The target is a SnoaL-like domain-containing protein: MTNTGAAWLERYVRAWETNDPADIAEVFSEDAVYDYRPDGSDSVTGRDAIAADWAAEGDEPGTWTFEGSVLTESPGLVVVQGITRYPGHADYDNLWVVRLDDDGRATRFTEWCTERAG

The starting binder is a nanobody, numbered sequentially along its chain: QVQLQESGGGLVQAGGSLRLSCAASGSVTAIFSAGWYRQAPGKLRELVAAIAPRRLRDYADSVKGRFTISRDNAKNTVYLQMNSLKAEDTAVYYCNADLDVGGRALDYWGQGTQVTVSS

The two are predicted to dock like this:
């Protein structure tokens, strides 16, 4: 399925590796909302704005690794659980709640991100 | 030679705003995380704001809603936007950053910038 959670996750990780607007466009719908915080206190609306933020604040290629998978999914909803590692610095637990449109792009992405104790 | 340099401090009226900058120079691959700390005379240095990957942000309770930390990786720079400044915000502000320097994790401090808020 071209719009399954695993396929979406692969596109997300590729965009994360490249920070390329063309790759980001395969991940997010035009009017997508990216919630960096689950309480809505830091959100970015629009695919172009998301791409601009990734250009300014995105992780530098080669400085991180990600181990994650789809924890559960249903029509239009994907939950991803993973660990992001920054070697020498810190590791983070990730939980992503992702709403997908019929084209398999995220219309809303919400991140819970918690620093691991060690 | 890697350095962190703060700028943007100065004298400002209560209720005013300042924007502090912390620029990392040298052979820096990335800023992993950064924080702004402040120290007033006779007090311990305290965390004001921190930023980490995935725009994780943390703020001291005394500055929540007034201060915003951000960064621009292309400039290797971290910012602290300080709004609605109060006399109690008077302090030397220090930048601290965990940097990725050629694959090595290295922690650096800036020399500090004075912020003085007049009543």
């Amino acid at each position: 399925m071209t719009n399954t959670g695993a396929a979406w996750l692969e596109r997300y990780v590729r965009a994360w590796e490249t920070n390329d607007p063309a790759d980001i466009a395969e991940v997010f719908s035009e009017d997508a909302v990216y919630d960096y915080r689950p309480d809505g206190s830091d959100s970015v609306t629009g695919r172009d704005a998301i791409a601009a933020d990734w250009a300014a604040e995105g992780d530098e290629p080669g400085t991180w690794t990600f181990e994650g998978s789809v924890l559960t999914e249903s029509p239009g909803l994907v939950v991803v659980q993973g660990i992001t590692r920054y070697p020498g610095h810190a590791d983070y637990d990730n939980l992503w709640v992702v709403r997908l449109d019929d084209d398999g792009r995220a219309t809303r992405f919400t991140e819970w991100c918690t620093e691991r104790a060690g | 030679q890697v350095q962190l340099q703060e700028s943007g401090g100065g004298l400002v009226q209560a209720g005013g705003s300042l924007r502090l900058s912390c620029a990392a120079s040298g052979s820096v691959t990335a800023i992993f995380s950064a924080g702004w700390y402040r120290q007033a005379p006779g007090k311990l240095r305290e965390l004001v704001a921190a930023i980490a990957p995935r725009r994780l942000r943390d703020y001291a309770d005394s500055v929540k809603g007034r201060f915003t930390i951000s960064r621009d990786n292309a400039k290797n720079t971290v910012y602290l936007q300080m709004n609605s400044l109060k006399a109690e915000d008077t302090a030397v502000y220090y930048c601290n950053a965990d940097l990725d320097v050629g694959g090595r994790a290295l922690d650096y401090w800036g020399q500090g910038t004075q912020v003085t808020v007049s009543s």

Every structure and binding outcome here comes from computation, not from experiment.

## Round 1: F32G+A52I+R54T+L99V

In the starting design, Phe32 in CDR1 lies against target Tyr86, His89, Ala90 and Tyr92. Arg54 in CDR2 hydrogen-bonds to target Tyr12 and Tyr34 and forms a salt bridge with Glu111, while Ala52 and Leu99 only graze the target. The variant is a far poorer predicted binder, with no reliable pose. Losing two large contact residues at once is a plausible cause, and the starting design remains the current lead.

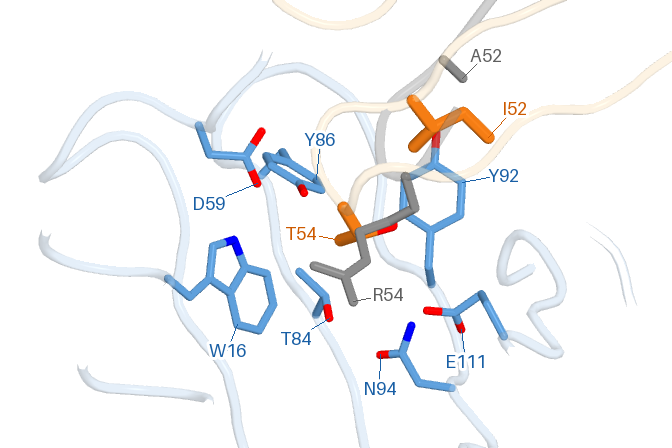
R54T and A52I near target Trp16, Tyr86, Tyr92 and Glu111, with old side chains gray, new ones orange and target residues blue. Dashes in these pictures mark polar contacts in a single prediction; only those that persist from model to model count as bonds in the text.

## Round 2: T29P+D100S

Thr29 in CDR1 brushes target Glu60 and Thr63, and Asp100 in CDR3 brushes target Thr63 and His89. The modelled interaction gets weaker, so both mutations are dropped. Pro29 makes no lasting contact, and Ser100 just reaches His89. Such marginal changes explain little, though proline may constrain CDR1 unfavorably.

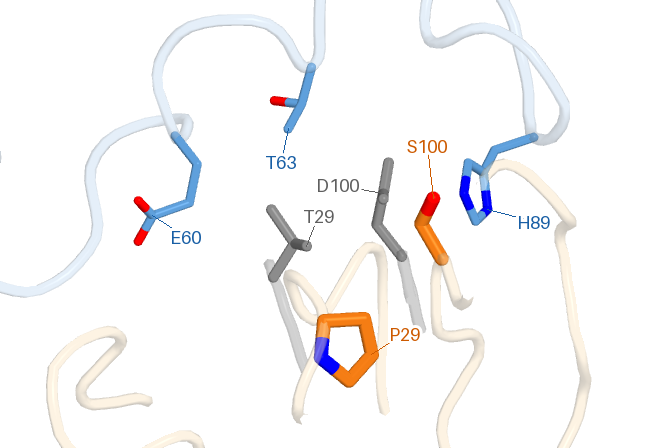
D100S and T29P with target Glu60, Thr63 and His89.

## Round 3: R54G+R55Y+D100G+A105S

Arg54 pairs with target Glu111, and Arg55 with target Asp42 and Asp53. In CDR3, Ala105 rests on target Gly88 and His89, while Asp100 is peripheral. This set is predicted to diminish binding sharply and is discarded. No dependable pose emerges, perhaps because both arginines lose their salt bridges together.

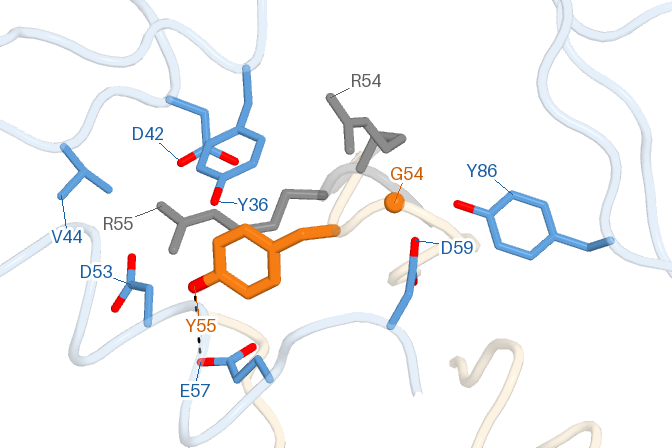
R55Y and R54G near target Tyr36, Asp42, Asp53 and Glu57.

## Round 4: R54F

Arg54 alone changes, giving up its polar bonds to target Tyr12, Tyr34 and Glu111. The result is a better predicted binder and becomes the current lead. Phe54 nestles against target Trp16, Thr84, Tyr92 and Cys113, its backbone hydrogen-bonds to target Arg37, and binder Leu56 now meets Arg37 too. This aromatic-rich pocket seems to gain more from burying a ring than from a salt bridge, which carries the cost of stripping water from charged groups.

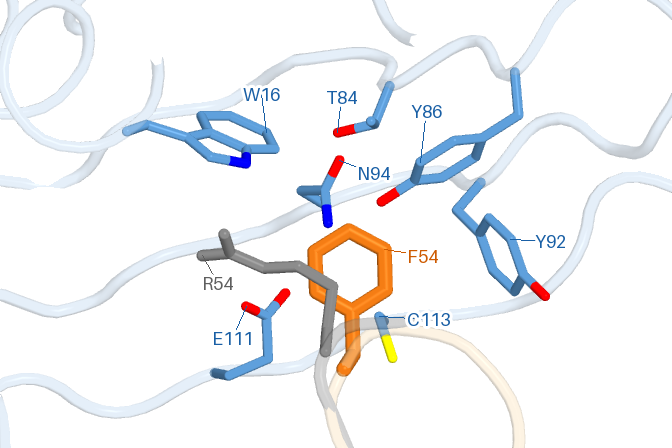
R54F among target Trp16, Thr84, Tyr86, Tyr92 and Cys113.

## Round 5: A30R+I51L+F54M+L56Q

Ala30 touches target Glu60, and Ile51 skims target Glu57. Phe54 occupies its pocket, with Leu56 alongside on target Arg37, Tyr92 and Cys113. The variant is expected to be a weaker binder, and the lead stands. Met54 misses Trp16, Gln56 trades Arg37 and Tyr92 for a hydrogen bond to the target Tyr36 backbone, and Arg30 shifts to target Thr63. Thinner hydrophobic packing may be responsible.

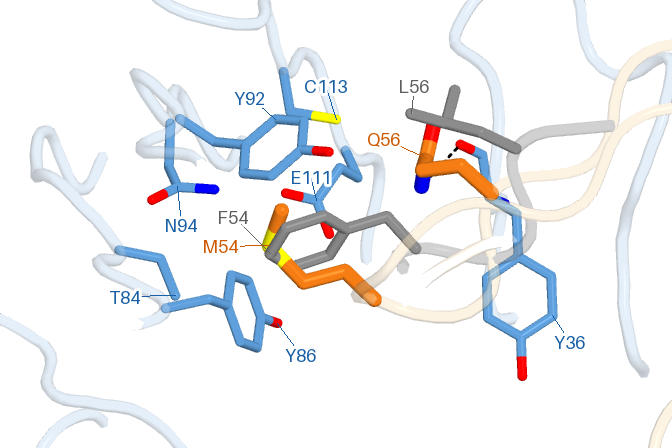
F54M and L56Q with target Tyr36, Thr84, Tyr92 and Cys113.

## Round 6: F32Y+D100L

Phe32 sits against target Tyr86, His89, Ala90 and Tyr92, and Asp100 hardly reaches target Thr63 and His89. Together the mutations are predicted to boost binding, and both are carried forward. Tyr32 keeps Tyr86 and His89 and adds a hydrogen bond to the Thr63 backbone, while Leu100 and binder Ala30 also settle against Thr63. Anchoring this edge of the site probably helps, though neither mutation is tested alone.

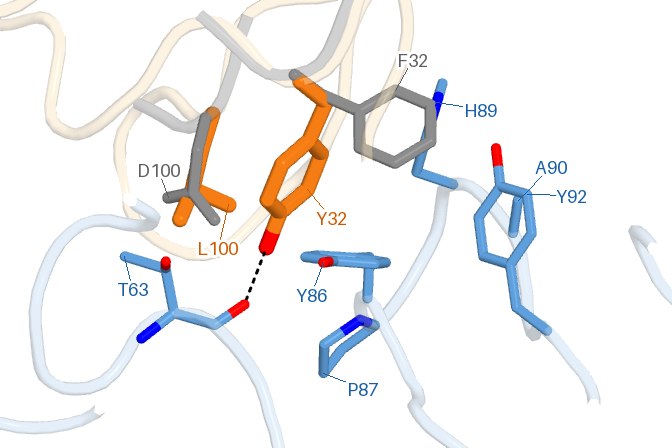
F32Y and D100L near target Thr63, Tyr86, His89 and Tyr92.

## Round 7: R55N+A105P

Arg55 leans on target Tyr36 and forms salt bridges with target Asp42 and Asp53. Ala105 contacts target Gly88 and His89. The pair is predicted to bind much more weakly and is set aside. Asn55 hydrogen-bonds to target Glu57 but cannot replace the salt bridges, and Pro105 retains only Gly88. The lost charge is a likely factor, but the proline could matter as much.

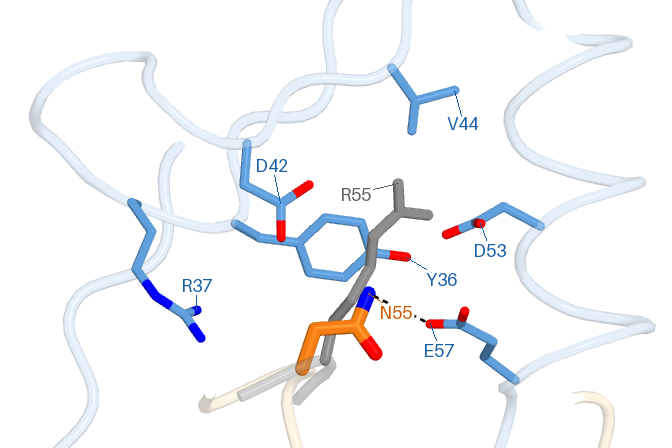
R55N with target Tyr36, Asp42, Asp53 and Glu57.

## Round 8: T29I+L100N+R104G+D107N

Thr29 is at the fringe of target Glu60 and Thr63, and Leu100 rests on Thr63. Arg104 and Asp107 in CDR3 have no stable target contact. The modelled interaction gets stronger, making this the current lead. The new residues themselves touch little, but the binder's Tyr32 now meets target Pro87, its Pro53 meets target His89, and its Ala105 forms a backbone-to-backbone hydrogen bond with Pro87. A flexible Gly104 may let CDR3 settle closer, although the four effects cannot be separated.

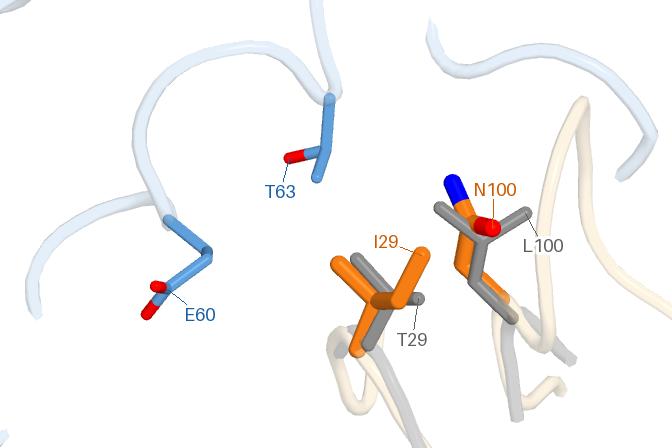
T29I and L100N beside target Glu60 and Thr63.

## Round 9: I29V+S33N+F54Q+D98N

Ser33 in CDR1 and Asp98 in CDR3 both hydrogen-bond to target His89, Phe54 fills the pocket, and Ile29 is peripheral. Here the variant is a much poorer predicted binder, leaving the lead unchanged. Gln54 hydrogen-bonds to target Tyr86 and Asn94 but leaves Trp16 and Thr84. Asn98 keeps its bond to His89, Asn33 does not, and binder Ala105 loses its bond to target Pro87. The new polar bonds apparently cannot offset these losses.

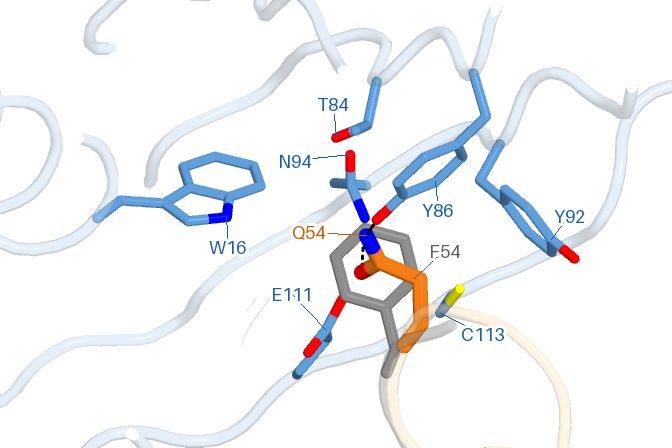
F54Q among target Trp16, Tyr86, Tyr92 and Asn94.

## Round 10: S33M+F54N

Ser33 supplies a hydrogen bond to target His89, and Phe54 spans the pocket from target Trp16 to Cys113. This design is expected to be a far weaker binder and is not kept. Met33 merely presses on His89, while Asn54 reaches only target Glu111 and Cys113. Binder Leu56 also slips off target Tyr92 and Cys113, suggesting that an underfilled pocket loosens the rest of CDR2.

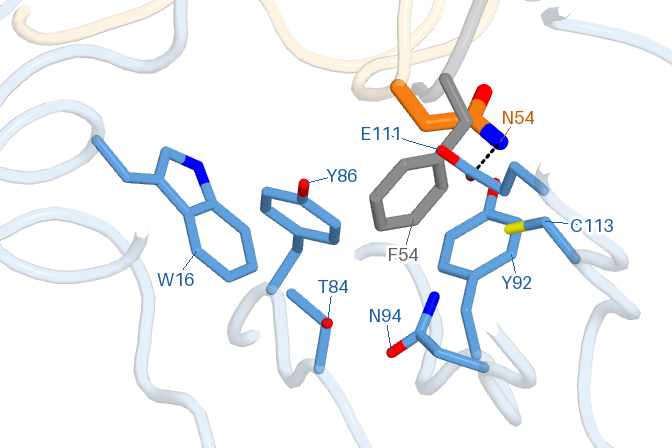
F54N with target Trp16, Tyr92, Glu111 and Cys113.

## Round 11: A30G+L56P+D98Y+N100L

Ala30 contacts target Glu60 and Thr63, which Asn100 approaches only at Thr63. Leu56 covers target Arg37, Tyr92 and Cys113, and Asp98 bonds to target His89. The modelled interaction gets far weaker, with no credible pose, and the lead holds. Proline could distort CDR2, or tyrosine could crowd His89, but there are no contacts to confirm either idea.

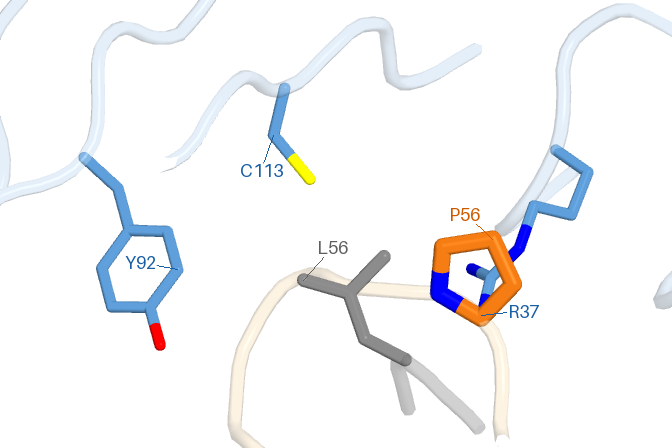
L56P, laid onto the current lead's pose, near target Arg37, Tyr92 and Cys113.

## Round 12: R57K

The binder's Arg57, in CDR2, forms a salt bridge with target Glu57. Predicted binding is about the same with lysine, so the lead keeps arginine. Lys57 only grazes target Arg37, but binder Arg55 takes over the bridge to Glu57, which may explain the tolerance.

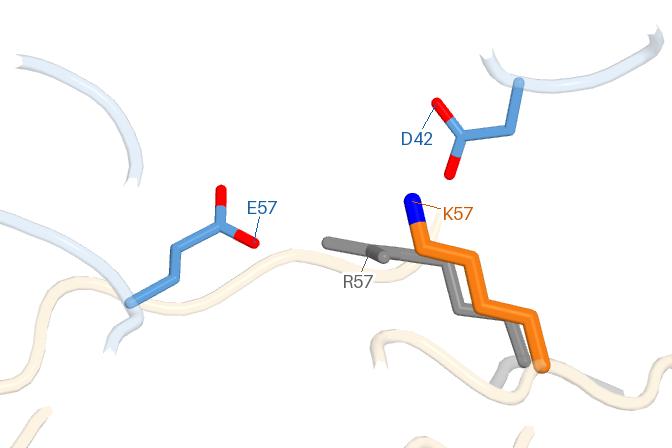
R57K near target Asp42 and Glu57.

## Round 13: D98G

Asp98 lies against target His89 and hydrogen-bonds to it. This single mutation is predicted to diminish binding greatly and is rejected. Gly98 makes no lasting target contact. The side chain's grip on His89 therefore appears important, though glycine may also loosen the base of CDR3.

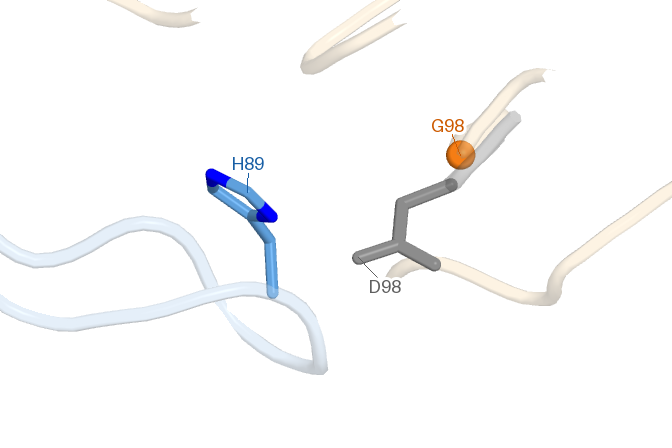
D98G beside target His89.

## Round 14: A105P

Ala105 touches target Gly88 and shares a backbone hydrogen bond with target Pro87. With proline, the nanobody is predicted to bind far more weakly, so alanine stays. Pro105 contacts Gly88 and His89, but the hydrogen bond disappears, as do the contacts of binder Tyr32 with Pro87 and binder Pro53 with His89. Proline's rigid backbone, which has no amide hydrogen to donate, probably fits poorly against this target loop.

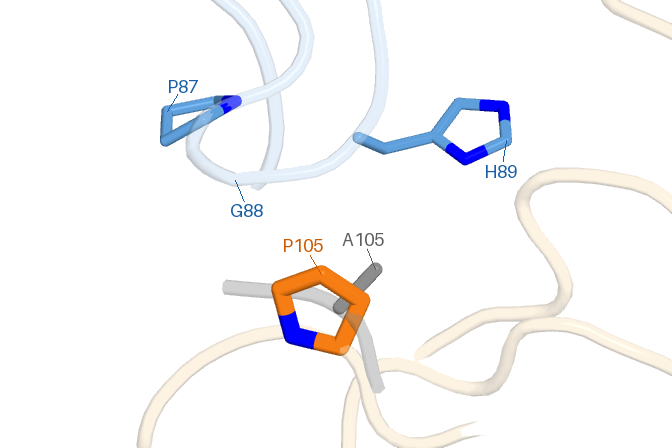
A105P with target Pro87, Gly88 and His89.

## Round 15: L56M+G104K

Leu56 lies on target Arg37, Tyr92 and Cys113, while Gly104 just brushes target Pro87. The variant is a poorer predicted binder and goes no further. Met56 loses Arg37, Lys104 finds no steady partner, and the three contacts gained in round 8 vanish. Those contacts were also absent with Arg104, which supports a role for glycine without proving it.

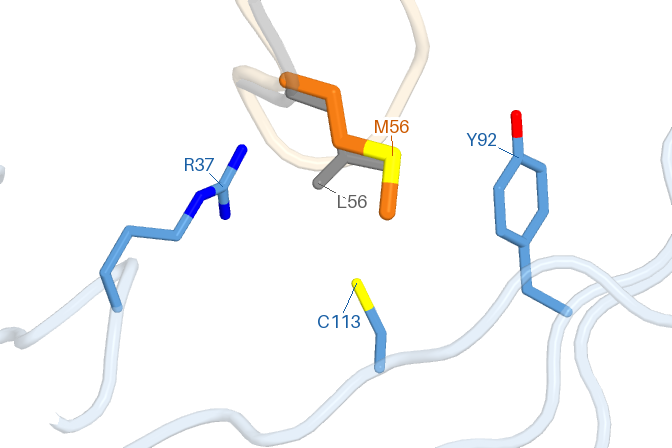
L56M near target Arg37, Tyr92 and Cys113.

## Round 16: Y32H

Tyr32 hydrogen-bonds to the backbone of target Thr63 and rests on Tyr86, Pro87 and His89. The modelled interaction is essentially unchanged, and the lead retains tyrosine. His32 preserves everything but the Pro87 contact, and binder Ile29 moves against Thr63. Either ring, able both to pack and to hydrogen-bond, seems adequate.

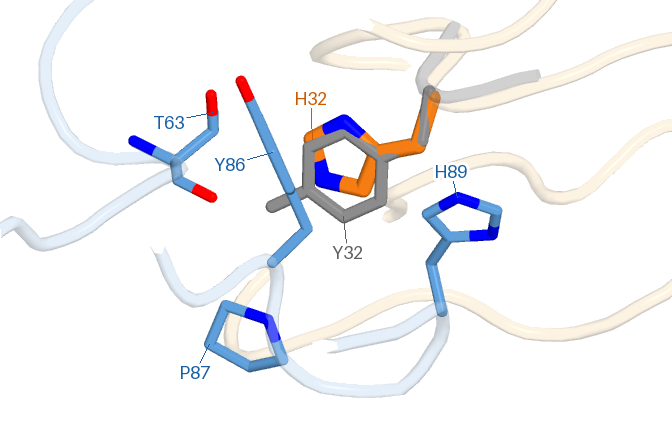
Y32H with target Thr63, Tyr86, Pro87 and His89.

## Round 17: L56I+R57K

Leu56 contacts target Arg37, Tyr92 and Cys113, and Arg57 pairs with target Glu57. The variant is expected to bind about as well as the current lead, which stays in place. Ile56 keeps Tyr92 and Cys113, and binder Arg55 again picks up Glu57. Leucine's contact with Arg37 thus looks dispensable.

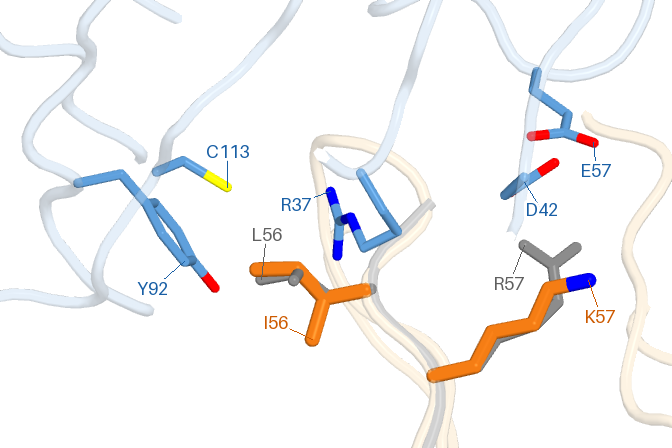
L56I and R57K near target Arg37, Glu57, Tyr92 and Cys113.

## Round 18: F54L+L56I+R57H+D98E

Phe54 and Leu56 share target Tyr92 and Cys113, Arg57 bridges to target Glu57, and Asp98 holds target His89. The combination is expected to be a much weaker binder and is not adopted. Glu98 keeps its hydrogen bond, but His57 forms no salt bridge and Ile56 retains only Tyr92. Leu54 misses target Trp16, Thr84 and Tyr86, hinting that hydrophobicity without the ring's size and shape is insufficient.

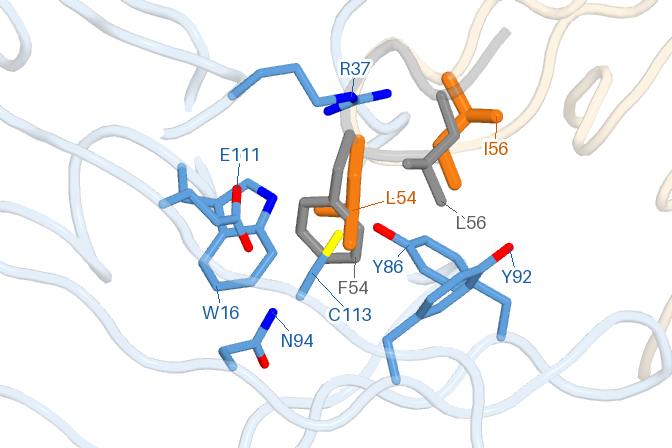
F54L and L56I among target Trp16, Tyr86, Tyr92 and Cys113.

## The resulting design

The best design is the lead from round 8, carrying T29I+F32Y+R54F+D100N+R104G+D107N. It is a far better predicted binder than the start, with a confidently modelled interface: QVQLQESGGGLVQAGGSLRLSCAASGSVIAIYSAGWYRQAPGKLRELVAAIAPFRLRDYADSVKGRFTISRDNAKNTVYLQMNSLKAEDTAVYYCNADLNVGGGALNYWGQGTQVTVSS

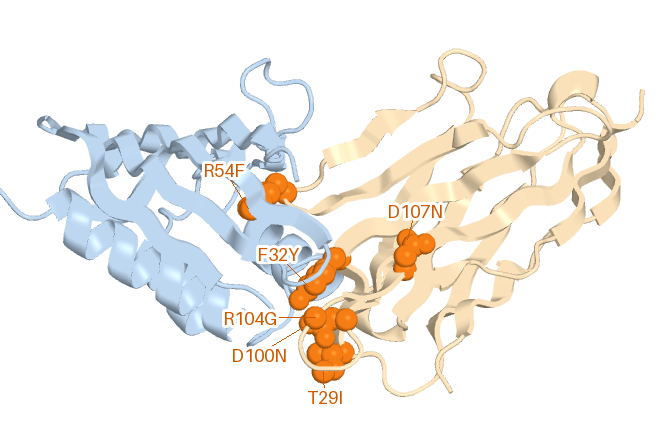
The final complex, with the target pale blue, the binder pale orange and side chains that differ from the start as orange spheres.

## What this target wants

The predictions favor phenylalanine at binder position 54, in the pocket lined by target Trp16, Thr84, Tyr86, Tyr92 and Cys113. It is the only gain traced to a single mutation, and every later replacement fares worse, though always alongside other changes. Next to it, they favor leucine or isoleucine at 56 and an arginine at 55 facing target Asp42 and Asp53. Position 57 accepts arginine or lysine. The framework residues Arg71 and Asn73, never varied, meet the target around Glu57.

Along the target's Tyr86 to His89 stretch, the predictions favor tyrosine or histidine at binder position 32, and hydrogen bonds to His89 from Asp98 and probably Ser33. Ala105, perhaps helped by Gly104, lets the CDR3 backbone pair with target Pro87.

The clearest things to avoid are glycine at 98 and proline at 105, each enough alone to weaken predicted binding greatly. Combinations that put a small or polar residue at 54, or remove the charge at 55, are also consistently disfavored.